User: What is the target, and where on it is the binder modelled?

Reply: It is a multi-ubiquitin domain-containing protein from Bacillales, possibly just one domain. The binder, a nanobody, covers strands, a helical stretch and nearby loops. Every structure and binding effect here is computed, not measured in a laboratory.

User: The target sequence is: MQEEKKEHQVQIYLNSRPRIVDKEKLSFRDVIVLYYGSYDENPNVAYTVSHKRNEHTPSVSMVDGDEVQVKEGMMFSVSKTDKS

The starting nanobody, numbered sequentially rather than by an antibody scheme, is: QVQLVESGGGLVQAGGSLRLSCAASGNISKFFVAGWYRQTPGSQRELVATINNGKVVKAGNTNYVDSVKGRFTISGDNAKNTVYLQMSSLKPEDTAVYYCNLEELPEGGGPPDEYWGQGTQVTVSS

Predicted complex (target, then binder):
């Protein structure tokens, strides 16, 4: 069953940078790690994550605990703010 | 500053092999994401292969578009600050300018720094 995940590789865009992922779903934290390399647990750090199916569809915001089904060509926006 | 220099392109017969190299100069500690892209005349630059050190991608951390899977292998050599694309079973449709791309995580925790090479031509004759 593990090998079936590799056959479902999908290209997405993360802040306009293409990425190939092999997961069927991406969580809020997955998107952050994919772009920043890690999730900062510091409570002064806030993340903004959104996705859209293509450039012509509205953005949908994500919060911690959310997941989204990955589709070819999905566009993710991700940023962080330090409140300190 | 980091500069990327691609090499290894050229003219090759269909079915042949080439190894592209992307040497980084300057002060790079470790890449976070490395990738090879290609562009044909009249088309947008497309992703070919990536190495990703993030936790989201699978074990082995390399990924390929379907059209090159099983024929191309991306690898890296941190000691030489170099990323490779081994291309085998080349087809005329692989003809393109190949660009390497590296991303490095800044110490301050901001967006990854992104670097591009100048490109190297690969031409596959029938």
């Amino acid at each position: 069953m593990q090998e079936e995940k590799k056959e479902h590789q999908v290209q997405i865009y993360l802040n306009s940078r293409p990425r190939i992922v092999d997961k069927e779903k991406l969580s809020f934290r997955d998107v952050i790690v994919l772009y920043y390399g890690s999730y900062d647990e510091n409570p002064n750090v806030a993340y903004t994550v959104s996705h859209k199916r293509n450039e012509h569809t509205p953005s949908v915001s994500m919060v911690d605990g959310d997941e989204v089904q990955v589709k070819e060509g999905m566009m993710f926006s991700v940023s962080k703010t330090d409140k300190s | 500053q980091v500069q990327l220099v691609e090499s290894g392109g050229g003219l090759v017969q269909a079915g042949g092999s080439l190894r592209l190299s992307c040497a980084a100069s300057g002060n790079i500690s470790k890449f976070f994401v490395a990738g090879w892209y290609r562009q044909t005349p009249g088309s947008q630059r497309e992703l070919v292969a990536t190495i990703n050190n993030g936790k989201v991608v699978k074990a082995g951390n390399t990924n390929y578009v379907d059209s090159v899977k099983g024929r191309f292998t991306i690898s890296g050599d941190n000691a030489k600050n170099t990323v490779y694309l081994q291309m085998s079973s080349l087809k005329p449709e692989d003809t393109a300018v190949y660009y390497c791309n590296l991303e490095e995580l800044p110490e301050g925790g901001g967006p990854p720094d992104e670097y591009w090479g100048q490109g190297t031509q690969v031409t596959v004759s029938s």

The binder's CDR3 residue Pro111 rests against target Tyr35. Is binding diminished with phenylalanine in place of Pro111?

Reply: Yes, predicted binding is greatly diminished, and no reliable pose emerges. Proline's backbone constraint may shape this loop in a way phenylalanine cannot. The starting design remains the incumbent, the best so far, on which each round builds.

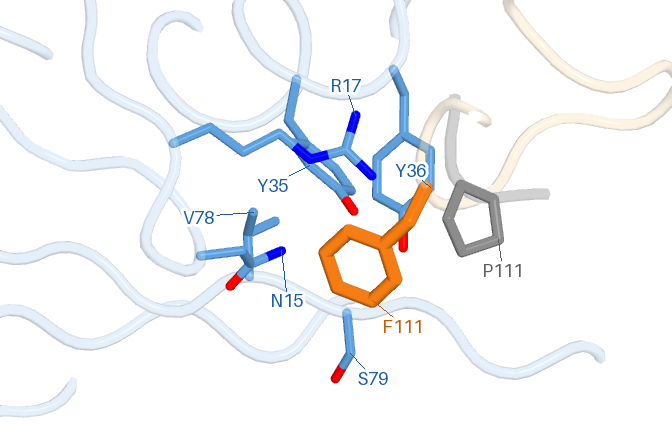
Phenylalanine in place of Pro111, overlaid on the earlier pose near target Arg17, Tyr35 and Tyr36, with the old side chain gray, the new orange and target residues blue. Each close-up shows one of several predicted models, with close polar atoms joined by dashes; the text follows the consensus of the predictions, so the two can differ.

User: Phe32 in CDR1 lies against target Gly37. What does alanine in place of Phe32 do to affinity?

Reply: It sharply reduces predicted affinity, leaving the binder's placement uncertain. A methyl group probably cannot cover the backbone exposed at glycine as a ring does.

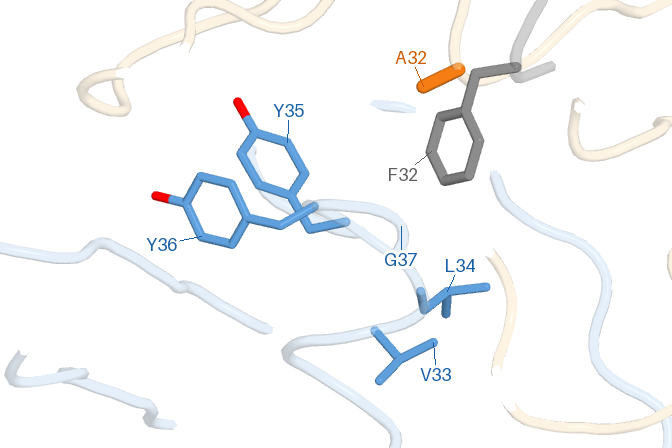
Alanine in place of Phe32, near target Val33 through Gly37.

User: Glu103 in CDR3 forms salt bridges with target Arg17 and Arg19. Good or bad for binding: tryptophan in place of Glu103?

Reply: Very bad, according to the prediction, which finds no convincing arrangement. The arginines presumably lose their countercharge and face a bulky ring instead.

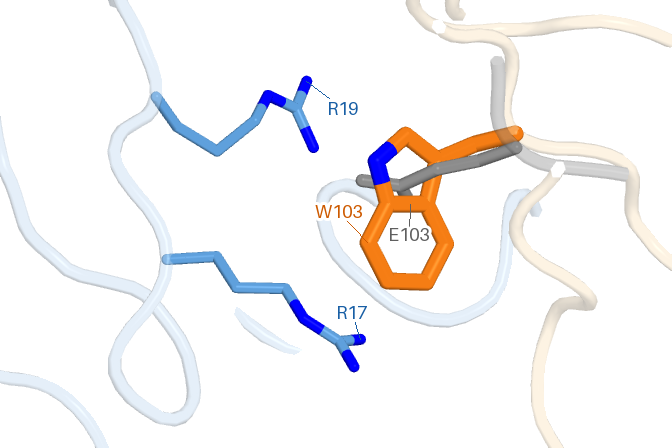
Tryptophan in place of Glu103, near target Arg17 and Arg19.

User: Returning to the CDR3 contact with target Tyr35, does valine in place of Pro111 damage the interface?

Reply: Yes, binding is expected to suffer badly, with no dependable pose. Since compact valine fails as phenylalanine does, losing proline's ring seems a likelier cause than bulk.

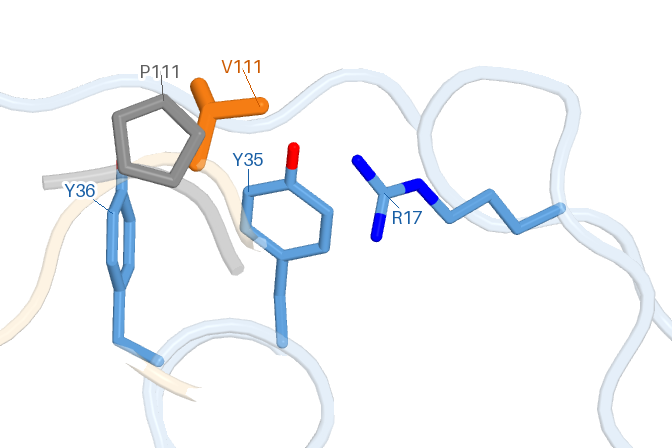
Valine in place of Pro111, overlaid on the earlier pose near target Arg17, Tyr35 and Tyr36.

User: Glu114 in CDR3 leans on target Arg17. Is binding gained or reduced with tyrosine in place of Glu114?

Reply: Greatly reduced in the prediction, and the new contacts cannot be assigned. Negative charge near Arg17 may matter even without a salt bridge.

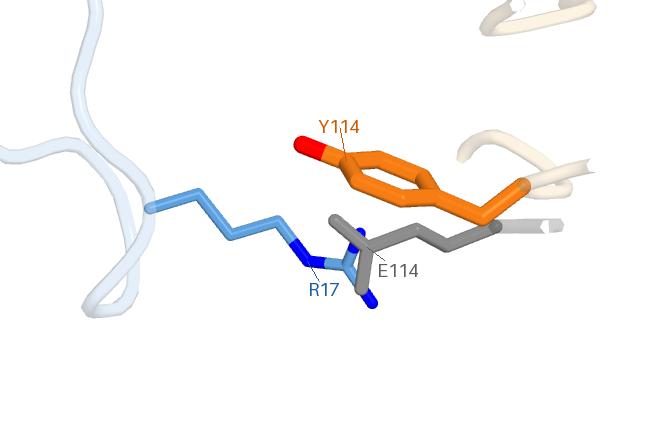
Tyrosine in place of Glu114, beside target Arg17.

User: Val57 in CDR2 grazes target Asp22 and Leu34, while binder Glu103 pairs with the arginines and Pro111 meets target Tyr35. Is binding diminished with threonine in place of Val57, aspartate in place of Glu103 and tryptophan in place of Pro111?

Reply: Yes, computed binding is severely diminished, without a trustworthy pose. Earlier rounds suggest that losing Pro111 could suffice, but this round cannot separate the mutations.

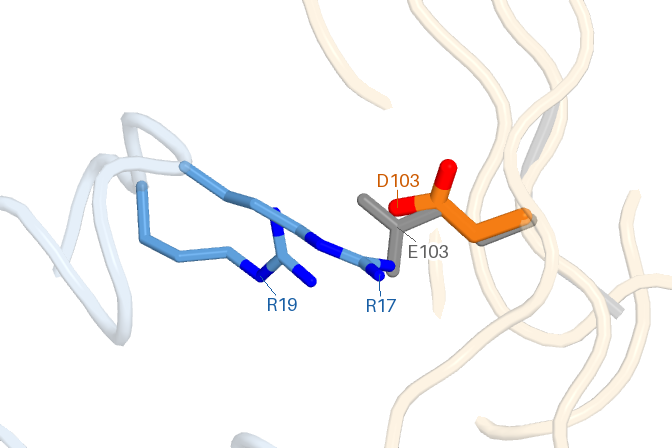
Aspartate in place of Glu103, overlaid on the earlier pose near target Arg17 and Arg19.

User: Asn52 in CDR2 brushes target Leu34. In CDR3, Glu103 bridges the arginines and Leu105 sits against target Tyr36 and Gly37. What do aspartate in place of Asn52, aspartate in place of Glu103 and valine in place of Leu105 do to affinity?

Reply: Together they reduce predicted affinity. Asp52 pairs with target Arg19, Asp103 bridges only to Arg17, and Val105 just reaches Tyr36. Binder Asn101 and Glu114 gain polar bonds to Arg17, and Phe32 meets Tyr36. However, binder Tyr37 leaves target Pro18, Pro111 leaves Tyr35, and binder Pro112 loses its backbone hydrogen bond to Arg17. The new contacts apparently do not repay those losses.

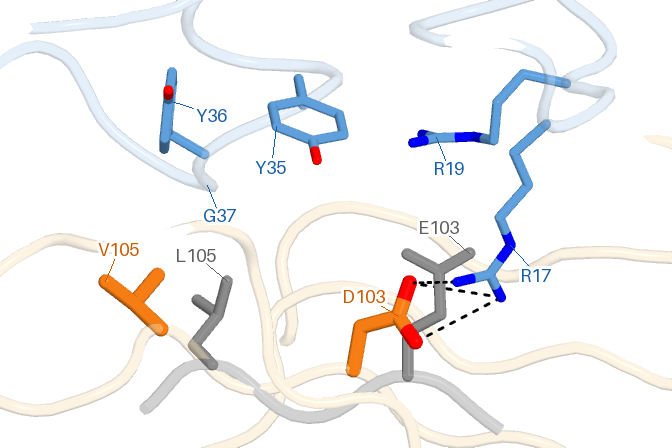
Aspartate in place of Glu103 and valine in place of Leu105, near target Arg17, Arg19, Tyr36 and Gly37.

User: Good or bad for binding: methionine in place of Leu105, at that same contact with target Tyr36 and Gly37?

Reply: Very bad in the modelling, which yields no credible pose. A longer, more flexible chain may fit poorly, though there are no contacts to confirm that.

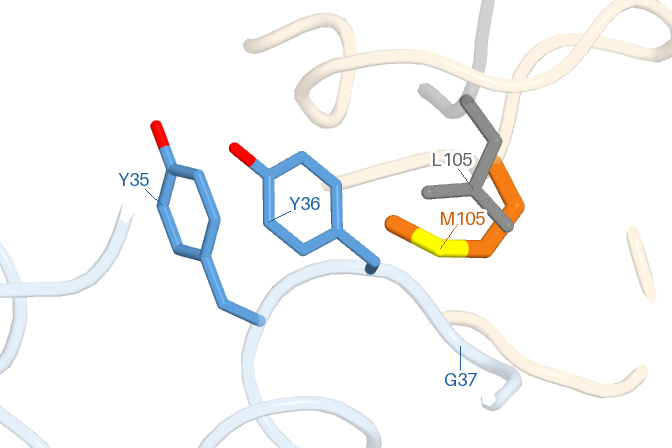
Methionine in place of Leu105, near target Tyr35, Tyr36 and Gly37.

User: Does tryptophan in place of Phe32, the CDR1 ring over target Gly37, damage the interface?

Reply: Yes, binding is predicted to suffer. Trp32 keeps the Gly37 contact, adds target Val33 and Leu34, and hydrogen-bonds to the Leu34 backbone. Those gains do not explain the decline. Given alanine's result, phenylalanine may simply be the size that fits.

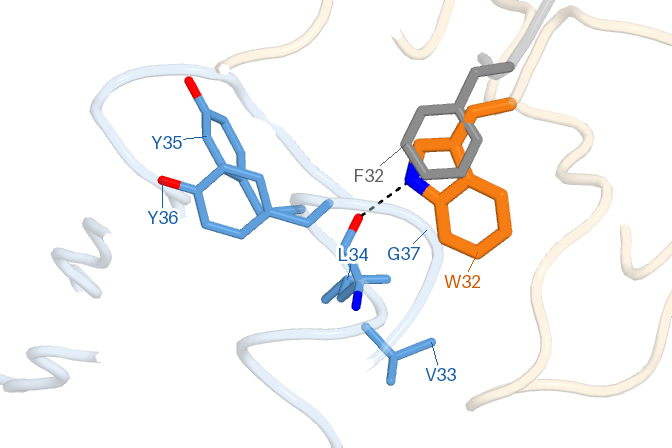
Tryptophan in place of Phe32, near target Val33, Leu34 and Gly37.

User: Lys58 in CDR2 touches target Lys6 and Asp22. Is binding gained or reduced with glycine in place of Lys58?

Reply: Gained, by the prediction, and this variant becomes the incumbent. Gly58 makes a backbone-to-backbone hydrogen bond with Asp22, which the backbone of binder Ala59 also engages. Binder Val57 settles onto target Asp30, while binder Val56 leaves Asp30 and Val33. Glycine probably lets the main chain approach more closely.

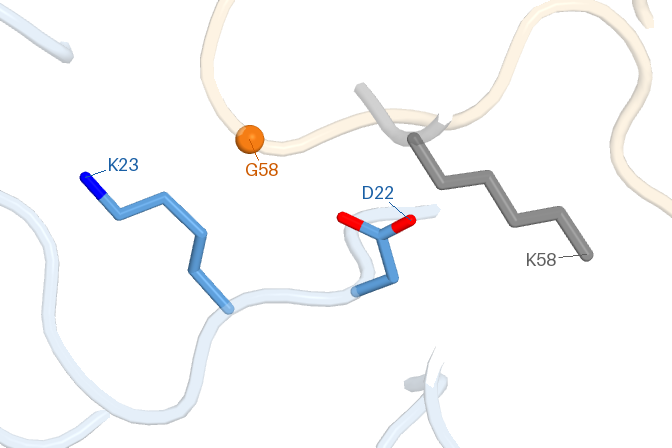
Glycine in place of Lys58, with the old binder overlaid on the new pose near target Asp22 and Lys23.

User: Binder Val57 now rests on target Asp30 and Val33. What does proline in place of Val57 do to affinity?

Reply: It raises predicted affinity, so Pro57 joins Gly58 in the incumbent. It touches the same residues, so contacts alone offer no explanation. Proline may hold CDR2 in its bound shape.

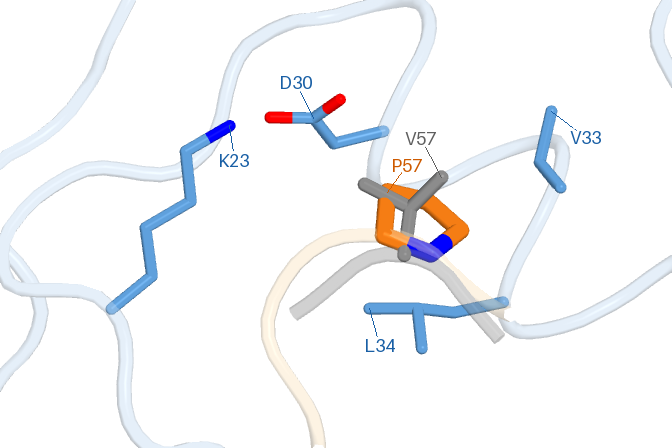
Proline in place of Val57, near target Asp30, Val33 and Leu34.

User: In this incumbent, Leu105 only skims target Tyr36 and Gly37. Good or bad for binding: serine in place of Leu105?

Reply: Neither; predicted binding is about the same, and leucine stays. Ser105 hydrogen-bonds to the Tyr36 backbone, and binder Phe32 and Pro112 gain packing. Meanwhile, binder Gly109 loses its hydrogen bond to target Lys80, and Glu103 and Pro111 lose packing against target Arg17 and Tyr35, respectively. The changes seem to cancel.

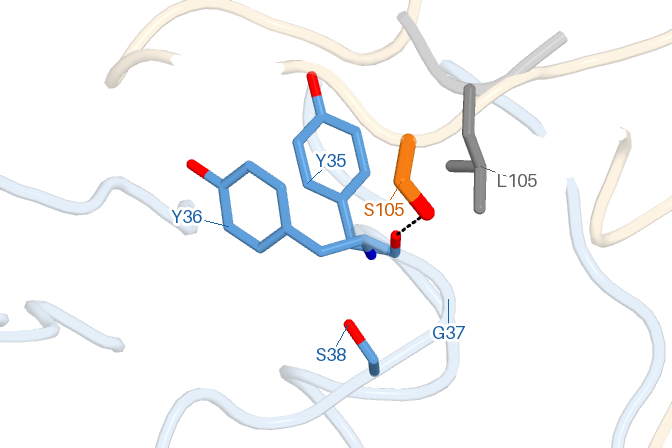
Serine in place of Leu105, near target Tyr35 through Ser38.

User: Lys30 in CDR1 has no lasting contact with the target. Is binding diminished with serine in place of Lys30?

Reply: No, modelled binding is essentially unchanged, and the incumbent stands. Ser30 also makes no steady contact, which probably explains the tolerance, although binder Leu47 slips off target Arg19 and Glu114 off Arg17.

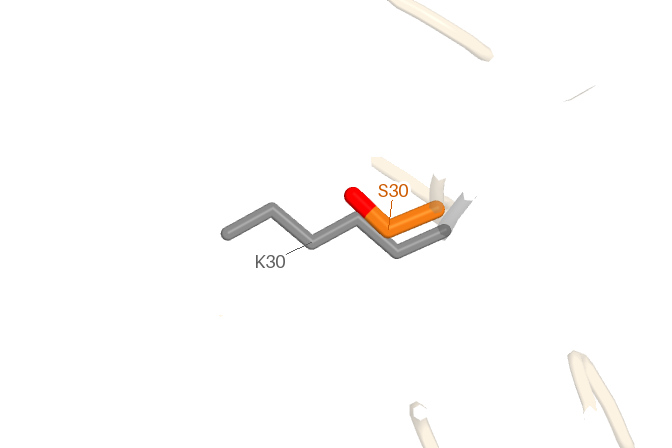
Serine in place of Lys30, with no target residue near enough to draw.

User: Does aspartate in place of Leu105, that light contact with target Tyr36 and Gly37, damage the interface?

Reply: Yes, binding is expected to suffer, so the mutation is dropped. Asp105 forms a salt bridge with target Lys80, and binder Phe32 and Pro112 reach Tyr36, but the contacts lost with serine disappear here too. Unlike serine, charged aspartate cannot donate a side-chain hydrogen bond, and stripping away its water may cost more than the bridge returns.

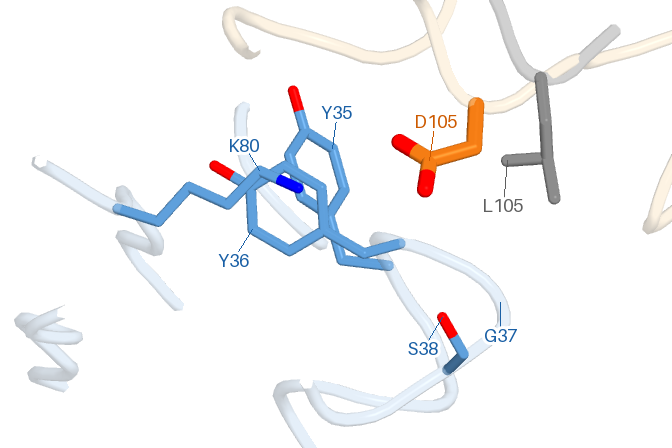
Aspartate in place of Leu105, near target Tyr36, Gly37 and Lys80.

User: Binder Glu103 still pairs with target Arg17 and Arg19. Is binding gained or reduced with tyrosine in place of Glu103?

Reply: Predicted binding is greatly reduced, and glutamate stays. Tyr103 lies against Arg17 without the salt bridges. Binder Phe32 also loses target Tyr35, and Pro112 its hydrogen bond to Arg17. Binder Glu114 gains a bridge to Arg17, but apparently cannot replace the missing charge.

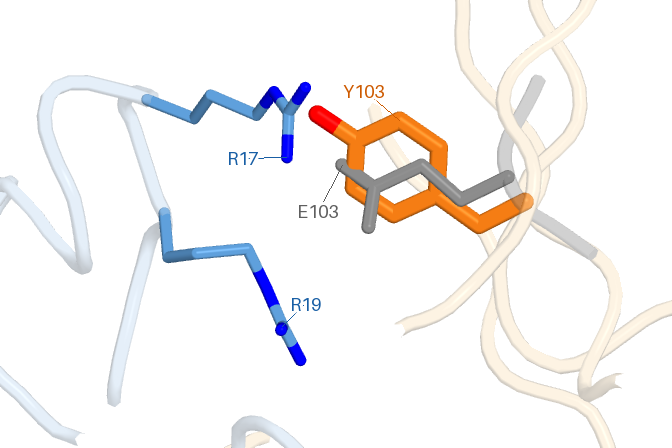
Tyrosine in place of Glu103, near target Arg17 and Arg19.

User: Asn52 and Gly54 in CDR2 and Glu104 in CDR3 make no persistent target contact in the incumbent. Is binding diminished with arginine in place of Asn52, alanine in place of Gly54 and glutamine in place of Glu104?

Reply: No, predicted binding is enhanced, and all three enter the incumbent. Ala54 and Gln104 make no steady contact, while Arg52 sits near target Arg19, a normally repulsive pairing. Binder Val56 regains target Val33 and Leu47 leaves Arg19, while target Gln9 gains a hydrogen bond from binder Asp66 and loses one from binder Asn63. These shifts do not clearly explain the gain, and no single mutation can be credited.

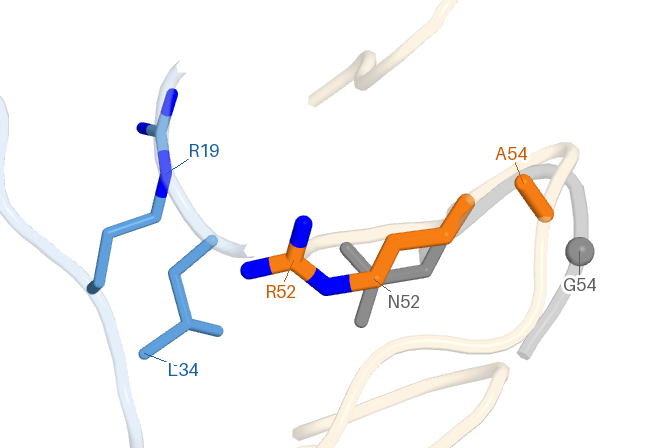
Arginine in place of Asn52 and alanine in place of Gly54, near target Arg19 and Leu34.

User: Which design is best overall?

Reply: The one carrying Arg52, Ala54, Pro57, Gly58 and Gln104. It is predicted to bind far better than the start, with a confidently modelled interface.

Its sequence is: QVQLVESGGGLVQAGGSLRLSCAASGNISKFFVAGWYRQTPGSQRELVATIRNAKVPGAGNTNYVDSVKGRFTISGDNAKNTVYLQMSSLKPEDTAVYYCNLEQLPEGGGPPDEYWGQGTQVTVSS

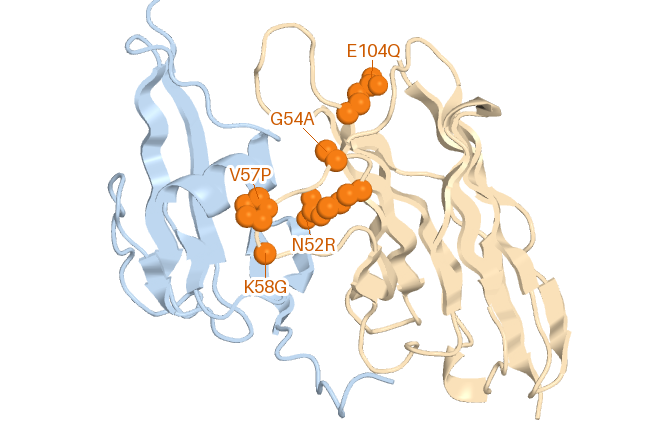
The whole final complex, with the target pale blue, the binder pale orange and side chains that differ from the start as orange spheres.

User: What does this target want from a binder?

Reply: The predictions favor acidic side chains facing target Arg17 and Arg19, with glutamate at binder positions 103 and 114. At the target's helical end, they favor Phe32 over Tyr35 and Gly37, and Pro111 against Tyr35. In CDR2, they prefer proline at 57 against target Asp30 and Val33, followed by glycine for backbone bonding to Asp22. Framework Tyr37 and Leu47 cover target Pro18, and binder Pro112 meets Arg17 and Tyr35, though these positions are untested.

The predictions argue against replacing those glutamates with aromatics, removing Pro111 or resizing Phe32. Binder position 105 accepts leucine or serine but fares worse with methionine or aspartate. An added contact, even a salt bridge, is no reason by itself to keep a mutation.